# Nanobody substitutions against an EF0163 family protein

The target is an EF0163 family protein from Enterococcus faecalis.

Target sequence: TDFSLSESDSKAFSEERTRDTVSETTETSVKEMKVNNKELLQSFGEAYANYSSINDRNEKLKKLMTAECIKKNGIDVKTAVQLSSEGNVETVYQSGDNKYAVILTCKQSGRTIRVLLLASVKDGKISEMTYNTIKQEY

Starting nanobody, numbered sequentially along its chain: QVQLQESGGGLVQAGGSLRLSCAASGNIFDILALGWYRQAPGKEREFVAAINDRGKTKYADSVKGRFTISRDNAKNTVYLQMNSLKPEDTAVYYCASEDSNYWGQGTQVTVSS

Structure prediction before any mutation:
Amino acid sequence: TDFSLSESDSKAFSEERTRDTVSETTETSVKEMKVNNKELLQSFGEAYANYSSINDRNEKLKKLMTAECIKKNGIDVKTAVQLSSEGNVETVYQSGDNKYAVILTCKQSGRTIRVLLLASVKDGKISEMTYNTIKQEY
Amino acid sequence: QVQLQESGGGLVQAGGSLRLSCAASGNIFDILALGWYRQAPGKEREFVAAINDRGKTKYADSVKGRFTISRDNAKNTVYLQMNSLKPEDTAVYYCASEDSNYWGQGTQVTVSS
Repeated sequence: TDFSLSESDSKAFSEERTRDTVSETTETSVKEMKVNNKELLQSFGEAYANYSSINDRNEKLKKLMTAECIKKNGIDVKTAVQLSSEGNVETVYQSGDNKYAVILTCKQSGRTIRVLLLASVKDGKISEMTYNTIKQEY
Repeated sequence: QVQLQESGGGLVQAGGSLRLSCAASGNIFDILALGWYRQAPGKEREFVAAINDRGKTKYADSVKGRFTISRDNAKNTVYLQMNSLKPEDTAVYYCASEDSNYWGQGTQVTVSS
């Protein structure tokens, strides 16, 4: 494969709106924090599933991640690479205290891929993450 | 899980050379291109060089003619040969995939005058 920027004629899906969510630290707020974390992880998955470019994806992600997580995952880096994605969040799982797994199905460059995002949440933001692809059978 | 591990950084005098390595491991079948980025103190991380799975290369204008990127497919390793180093090349150098999904932890290069 030649070194190339990704070309795609995939249309961007409408993204879900980003919510401004404020949580209080009471016993009732514990339940609201868990709901807000699931909304956070849904938005996080939607940003990874649906974008017109890596720069577009990264601008959405910056609002959802801690500064340290942004730096570790290169979300603050601009690129000329032309890659787009069109997809859906299949499921958000809570795998532990403040730990989540998000499964995506995406179409990128005419191929369908499944992605597993593992994430930790701290103070209402994604504080750690890993990106993994899952083998897709036809 | 994909891991990218940089090595080869260090302290060098201006005019000197260093060779950086980026070893890729894990499920790397979908990594079509790897590259190098760098971040100097107080600056944004910027593109340096990239090489794809067919050996084609791309360079930032600031390093053209001084840096050479290469790859060893048998070792799943990408190299950045840095010659004629200048103090302006001082930075943490990061290896990353073209799609920005995988990043290394970085290796420090310090060029003294």

All structures and binding outcomes here are computed predictions, with no experiment behind them.

## 1. Asn27Phe

How does Asn27Phe, in the binder's CDR1, rate as a change to binding?

Harmful, the prediction says. Asn27 grazes target Thr133, whereas phenylalanine finds no steady partner. The binder shifts, gaining contacts with target Arg111 and Thr79 but losing hydrogen bonds to the backbone of target Lys71 and Asn73. A large hydrophobic ring seems ill suited to this polar edge. The starting sequence remains the working design.

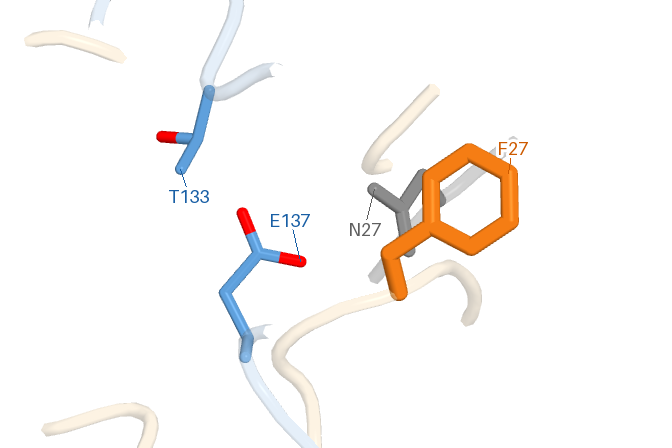
Asn27Phe near target Thr133 and Glu137, with the old side chain gray, the new one orange and target residues blue. Each close-up shows one of several predicted models, with close polar atoms joined by dashes; some don't hold up in repeat predictions, and the text doesn't count them.

## 2. Asn27Asp

What is the expected affinity change for the Asn27Asp mutant?

None to speak of. Aspartate keeps the light contact with target Thr133 and also brushes target Lys135. It is about the size of asparagine, which may explain the tolerance, but its charge forms no steady salt bridge. Asn27 stays.

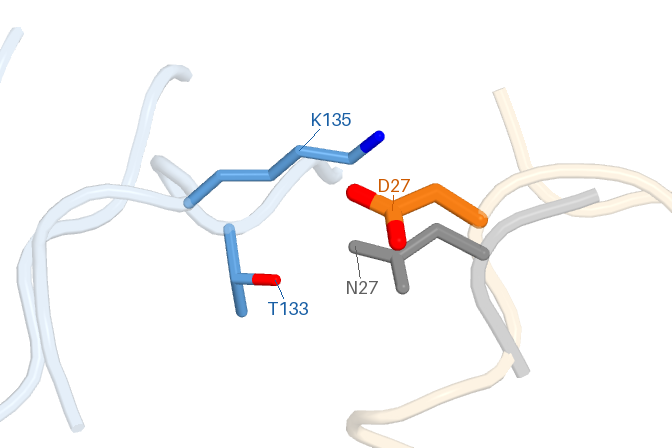
Asn27Asp beside target Thr133 and Lys135.

## 3. Asn52Arg and Asn101Tyr

Do Asn52Arg in CDR2 and Asn101Tyr in CDR3 together hurt binding?

Yes, predicted binding suffers badly. Asn52 has no steady contact to lose, but Asn101 hydrogen-bonds to target Arg57 and Tyr131 and rests against the latter. The mutant cannot be placed reliably on the target, so there are no new contacts to interpret, and this pair alone cannot show which substitution is responsible. Neither is kept.

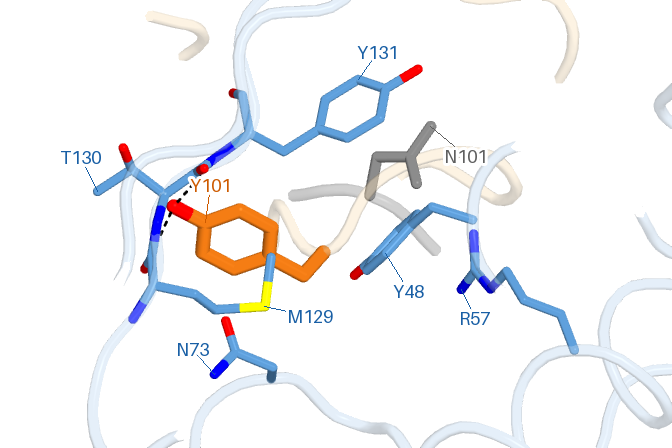
Asn101Tyr among target residues including Tyr48, Arg57 and Tyr131.

## 4. Ser100Leu

How does Ser100Leu, in CDR3, rate as a modification?

Beneficial, by prediction. Serine only skims target Ile54, Arg57 and Asn73, while leucine settles against target Ile54, Val77 and Thr79, probably covering a nonpolar patch that serine is too small to fill. The pose shifts, bringing binder Tyr37 into a hydrogen bond with target Thr79 and binder Phe47 against target Ala80, while bonds to the backbone of target Lys71 and Asn73 are lost. This mutant becomes the working design.

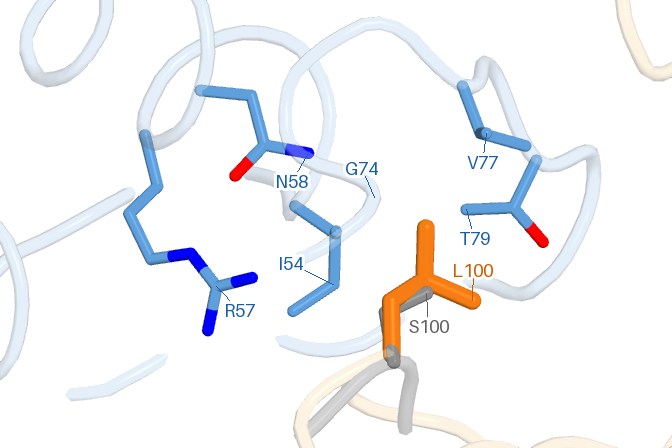
Ser100Leu with target residues including Ile54, Val77 and Thr79.

## 5. Asn52Lys

What affinity change is expected from Asn52Lys in CDR2?

Essentially none. Asn52 has no steady partner, and the longer lysine just reaches target Val81 and Gln82. Such a glancing touch presumably buries too little surface to matter. The working design keeps Asn52.

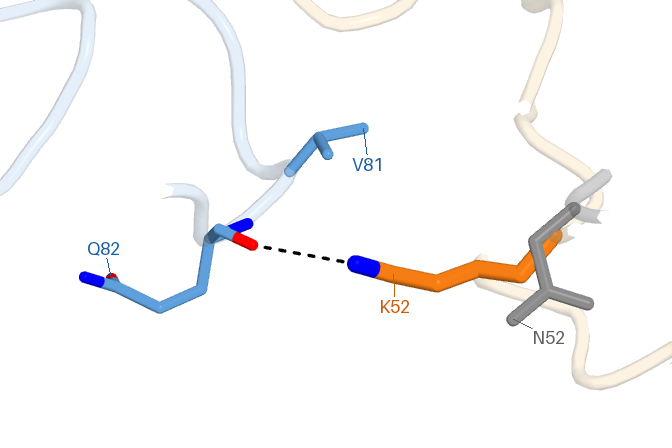
Asn52Lys near target Val81 and Gln82.

## 6. Tyr102Arg

Does Tyr102Arg, in CDR3, hurt binding?

No, modelled binding is essentially unchanged. The binder's tyrosine lies against target Tyr131, and arginine instead hydrogen-bonds to that residue's backbone. One interaction appears to compensate for the other, and Tyr102 stays.

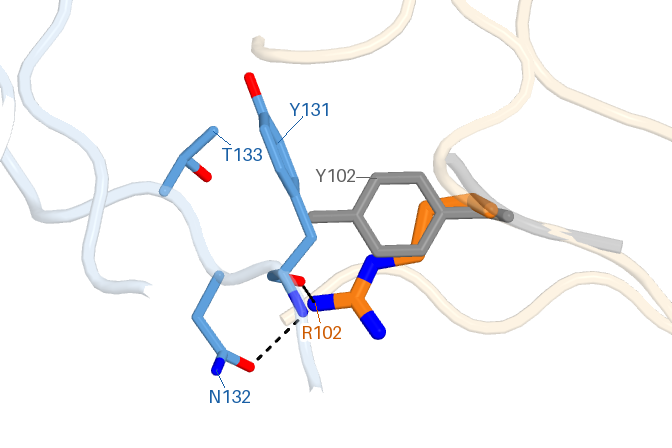
Tyr102Arg beside target Tyr131, Asn132 and Thr133.

## 7. Asn101Tyr

How does Asn101Tyr rate on its own?

Very harmful to predicted binding. In the working design, Asn101 hydrogen-bonds to target Arg57 and rests on target Tyr131. Tyrosine spreads over target Met129, Thr130 and Tyr131 and bonds to the Tyr131 backbone, but gives up Arg57. The binder shifts, and its Tyr102 comes off target Tyr131. The added surface apparently cannot replace a compact polar link, and the substitution is dropped.

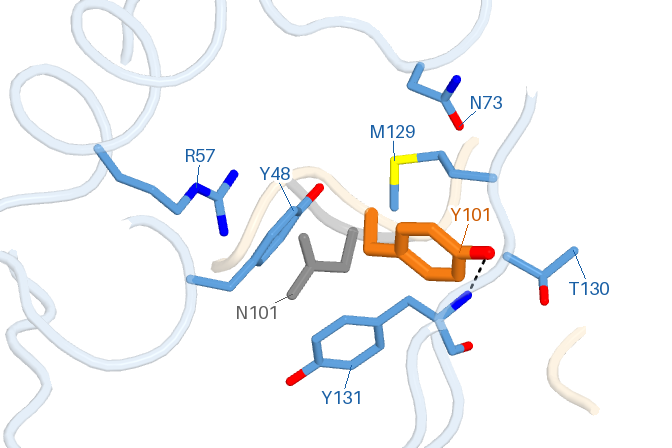
Asn101Tyr with target residues including Arg57, Met129, Thr130 and Tyr131.

## 8. Glu98Met

What is the expected affinity change for Glu98Met in CDR3?

Little or none. Glu98 lies against target Leu83. In a shifted pose, methionine covers target Ile54, Val77 and Thr79, and its backbone bonds to target Arg57. Binder Leu100, however, loses its hold on target Ile54 and Val77, so the two hydrophobic side chains seem to compete for one patch. Glu98 is retained.

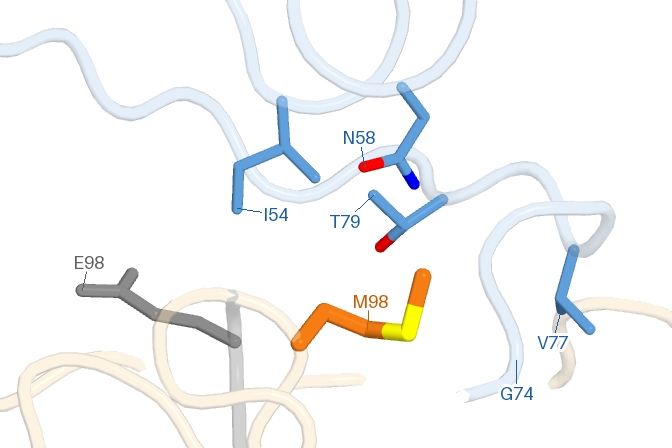
Glu98Met near target Ile54, Val77 and Thr79, with the old binder laid onto the new pose.

## 9. Leu100Gln

Does Leu100Gln hurt binding?

Yes, it weakens predicted binding. Glutamine still touches target Ile54 and adds hydrogen bonds to target Asn58 and the Val77 backbone, but loses leucine's packing against Val77 and Thr79. Burying an amide means stripping away its water, a cost the new bonds probably fail to repay. Leu100 stays.

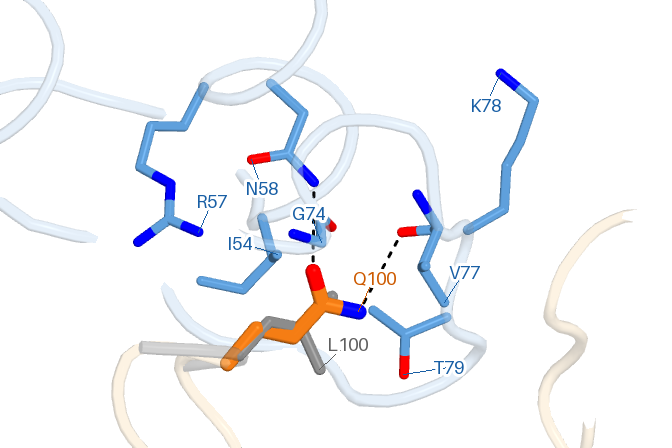
Leu100Gln among target residues including Ile54, Asn58, Val77 and Thr79.

## 10. Asp30Leu and Asn101Arg

How do Asp30Leu in CDR1 and Asn101Arg in CDR3 rate together?

Strongly harmful, as modelled. Leu30 keeps aspartate's packing against target Thr133 but loses its hydrogen bond. Arg101 stays against target Tyr131 and bonds to Thr133 instead of target Arg57, whose like charge may repel it. The pose shifts, and binder Tyr102 and Trp103 each lose packing. Either substitution could contribute, and neither is kept.

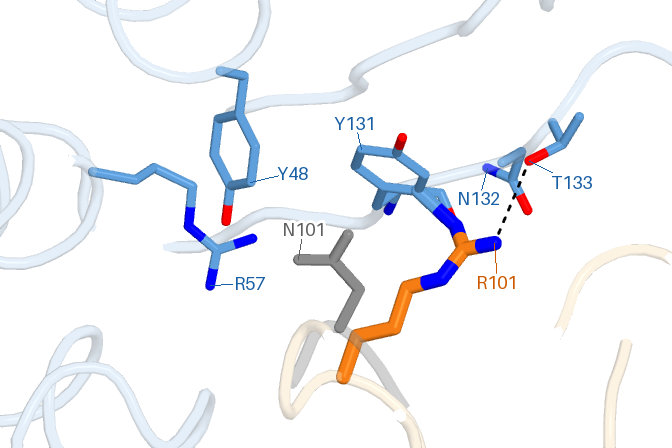
Asn101Arg with target residues including Arg57, Tyr131 and Thr133.

## 11. Leu32Met

What affinity change is expected for Leu32Met in CDR1?

Nothing appreciable. Leucine and methionine both lean on target Arg111, and these similarly sized nonpolar side chains probably offer it much the same surface. The working design keeps Leu32.

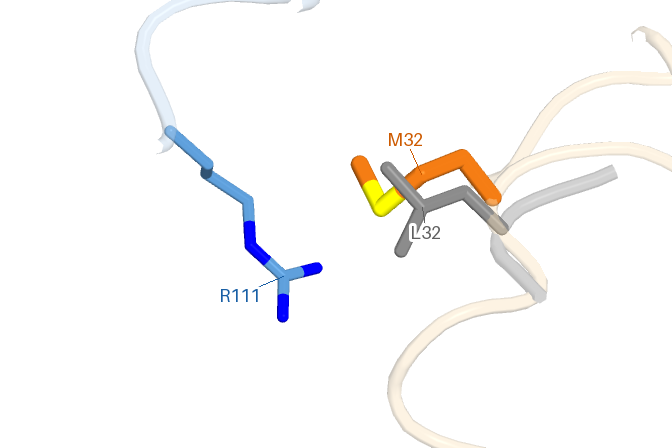
Leu32Met beside target Arg111.

## 12. Asn27Trp

Does Asn27Trp hurt binding?

Yes, the predicted loss is large. The light contact with target Thr133 disappears, tryptophan finds no lasting partner, and the binder adopts a different pose. Together with the phenylalanine and aspartate mutants, this suggests that position 27 suits a small polar side chain. Asn27 stays.

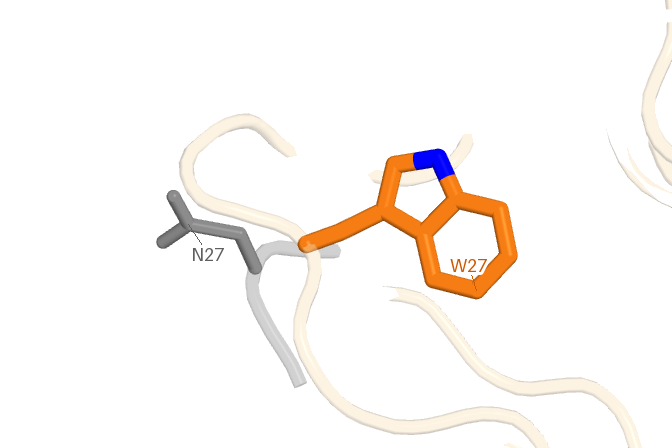
Asn27Trp with the old binder laid onto the new pose and no target residue near enough to draw.

## 13. Leu32Phe and Tyr102His

How does the pairing of Leu32Phe in CDR1 and Tyr102His in CDR3 rate?

Harmful, according to the prediction. Phe32 leaves target Arg111 and only brushes target Gln108 and Thr133. His102 replaces packing against target Tyr131 with faint contacts there and at Thr133. In the shifted pose, the backbone of binder Asp30 bonds to Arg111, but binder Trp103 leaves target Gly74. Looser packing is a plausible cause, though the two effects cannot be separated. Both substitutions are dropped.

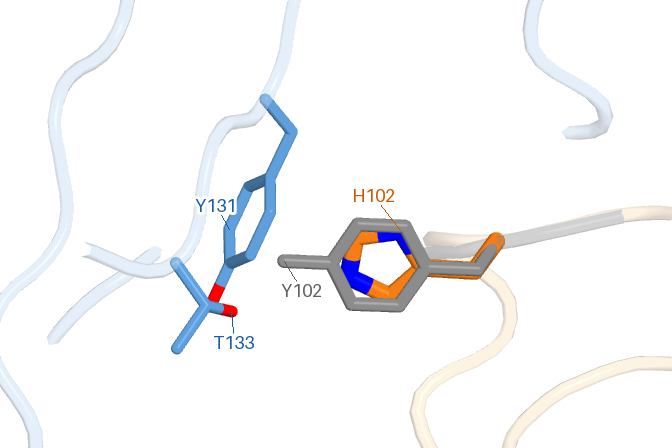
Tyr102His near target Tyr131 and Thr133, with the old binder laid onto the new pose.

## 14. Asp99Asn and Asn101Phe

What is the expected affinity change with Asp99Asn and Asn101Phe, both in CDR3?

A large decrease. Position 99 bonds to target Arg57 through its backbone with either side chain. Phe101 lies against target Thr130 and Tyr131 but cannot reproduce asparagine's bond to Arg57, and the pose shifts. The resemblance to Asn101Tyr points toward position 101, although Asp99Asn is not tested alone. Neither is carried forward.

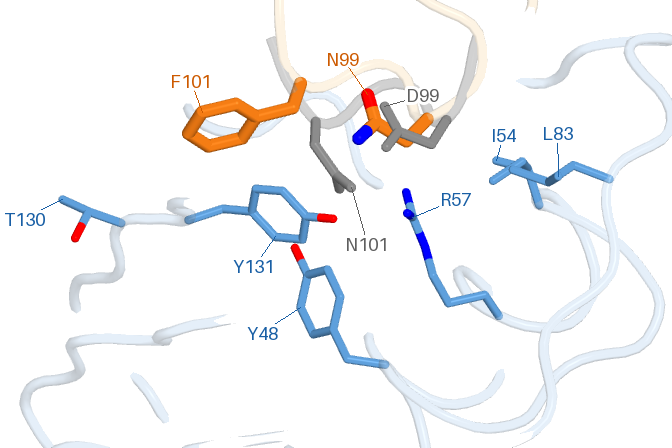
Asn101Phe and Asp99Asn with target residues including Arg57, Leu83, Thr130 and Tyr131.

## 15. Asn101Pro

Does Asn101Pro hurt binding?

Yes, computed binding falls sharply. Proline still touches target Tyr131 but makes no bond to target Arg57, and as the pose shifts, binder Leu100 loses target Val77. Proline is small, so bulk alone cannot explain the results at this position. The missing Arg57 bond is the likelier common cause, perhaps compounded here by a constrained backbone. Asn101 stays.

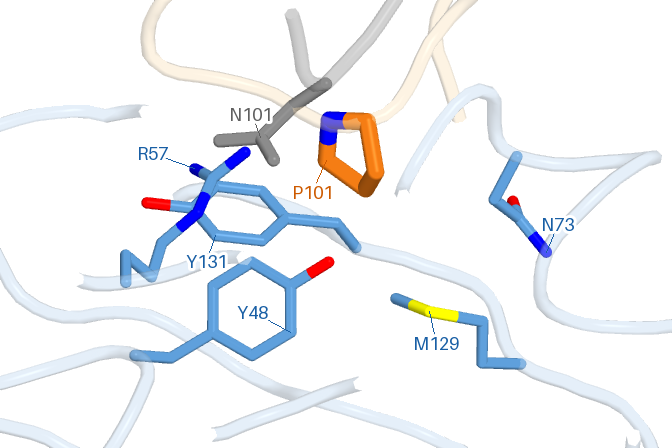
Asn101Pro among target residues including Arg57, Asn73 and Tyr131.

## 16. Asp30Asn and Leu34Phe

How do Asp30Asn and Leu34Phe, both in CDR1, rate as a modification?

Beneficial to predicted binding. Asp30 touches and hydrogen-bonds to target Thr133, whereas Asn30 bonds to target Arg111 and rests against target Ile113. Position 34 has no steady target contact before or after, though phenylalanine could alter how the loop is supported. The gain belongs to the pair, and both enter the working design.

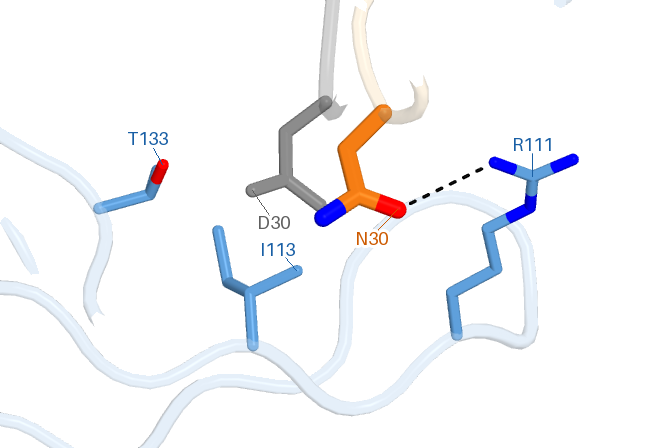
Asp30Asn with target Arg111, Ile113 and Thr133.

## 17. Phe29Tyr

What affinity change is expected for Phe29Tyr in CDR1?

None of note. Either residue hydrogen-bonds to target Arg111 through its own backbone, so the added hydroxyl appears to have no role at the interface. Phe29 is retained.

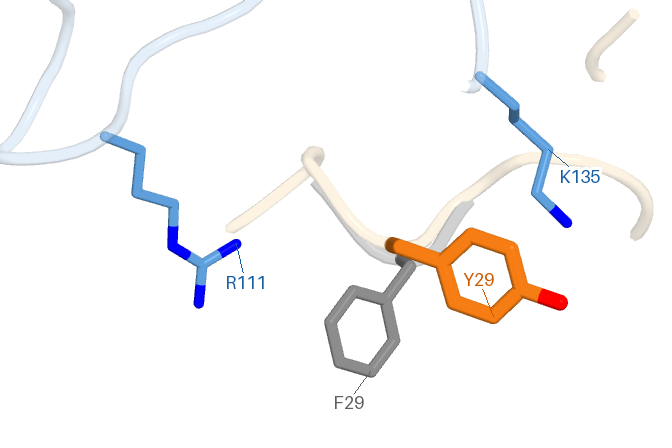
Phe29Tyr near target Arg111 and Lys135.

## 18. Ala33Gly

Does Ala33Gly, in CDR1, hurt binding?

No, it is predicted to help. Neither residue contacts the target steadily, so direct contacts do not explain the gain. Elsewhere, binder Asn30 gains packing and a hydrogen bond with target Thr133, binder Asn27 loses a bond to that residue, and binder Glu98 reaches target Val81. Glycine's flexibility may let the loop settle differently. The substitution is kept.

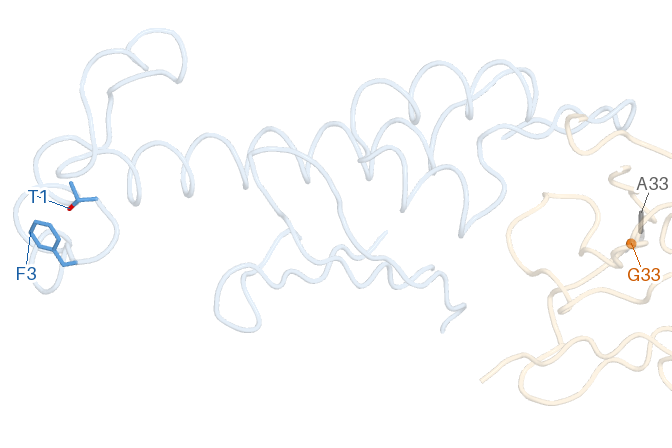
Ala33Gly with target Thr1 and Phe3.

## What this target wants from a binder

The best design carries Asp30Asn, Ala33Gly, Leu34Phe and Ser100Leu. Its predicted binding is far better than that of the starting nanobody, and its interface is modelled with confidence.

Final sequence: QVQLQESGGGLVQAGGSLRLSCAASGNIFNILGFGWYRQAPGKEREFVAAINDRGKTKYADSVKGRFTISRDNAKNTVYLQMNSLKPEDTAVYYCASEDLNYWGQGTQVTVSS

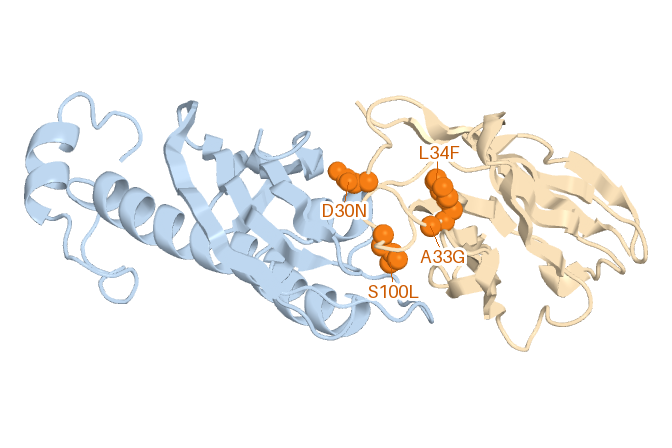
The whole final complex, with the target pale blue, the binder pale orange and the side chains that differ from the start as orange spheres.

The predictions favor a CDR3 with hydrophobic and polar residues side by side. Leucine at 100 covers target Ile54, Val77 and Thr79, while asparagine at 101 bonds to target Arg57 and rests on Tyr131. Around them, the binder's Asp99 backbone also bonds to Arg57, its Glu98 lies against target Val81 and Leu83, and its Tyr102 engages Tyr131. Methionine at 98 and arginine at 102 are each tolerated without gain.

In CDR1, they favor a small polar residue at 27, near target Thr133, and leucine or methionine at 32, against target Arg111. Asn30 paired with Phe34 helps, as does Gly33, although positions 33 and 34 make no steady contact. Binder Tyr37, Arg45, Phe47, Lys58 and Trp103 complete the modelled interface along the target stretch from Asn73 to Ala80, with no alternatives tested.

The predictions disfavor bulky aromatics at 27, polar serine or glutamine at 100, and Phe32 combined with His102. Above all, they disfavor replacing Asn101, since every mutant that does so fares far worse, even when its new side chain touches more of the target.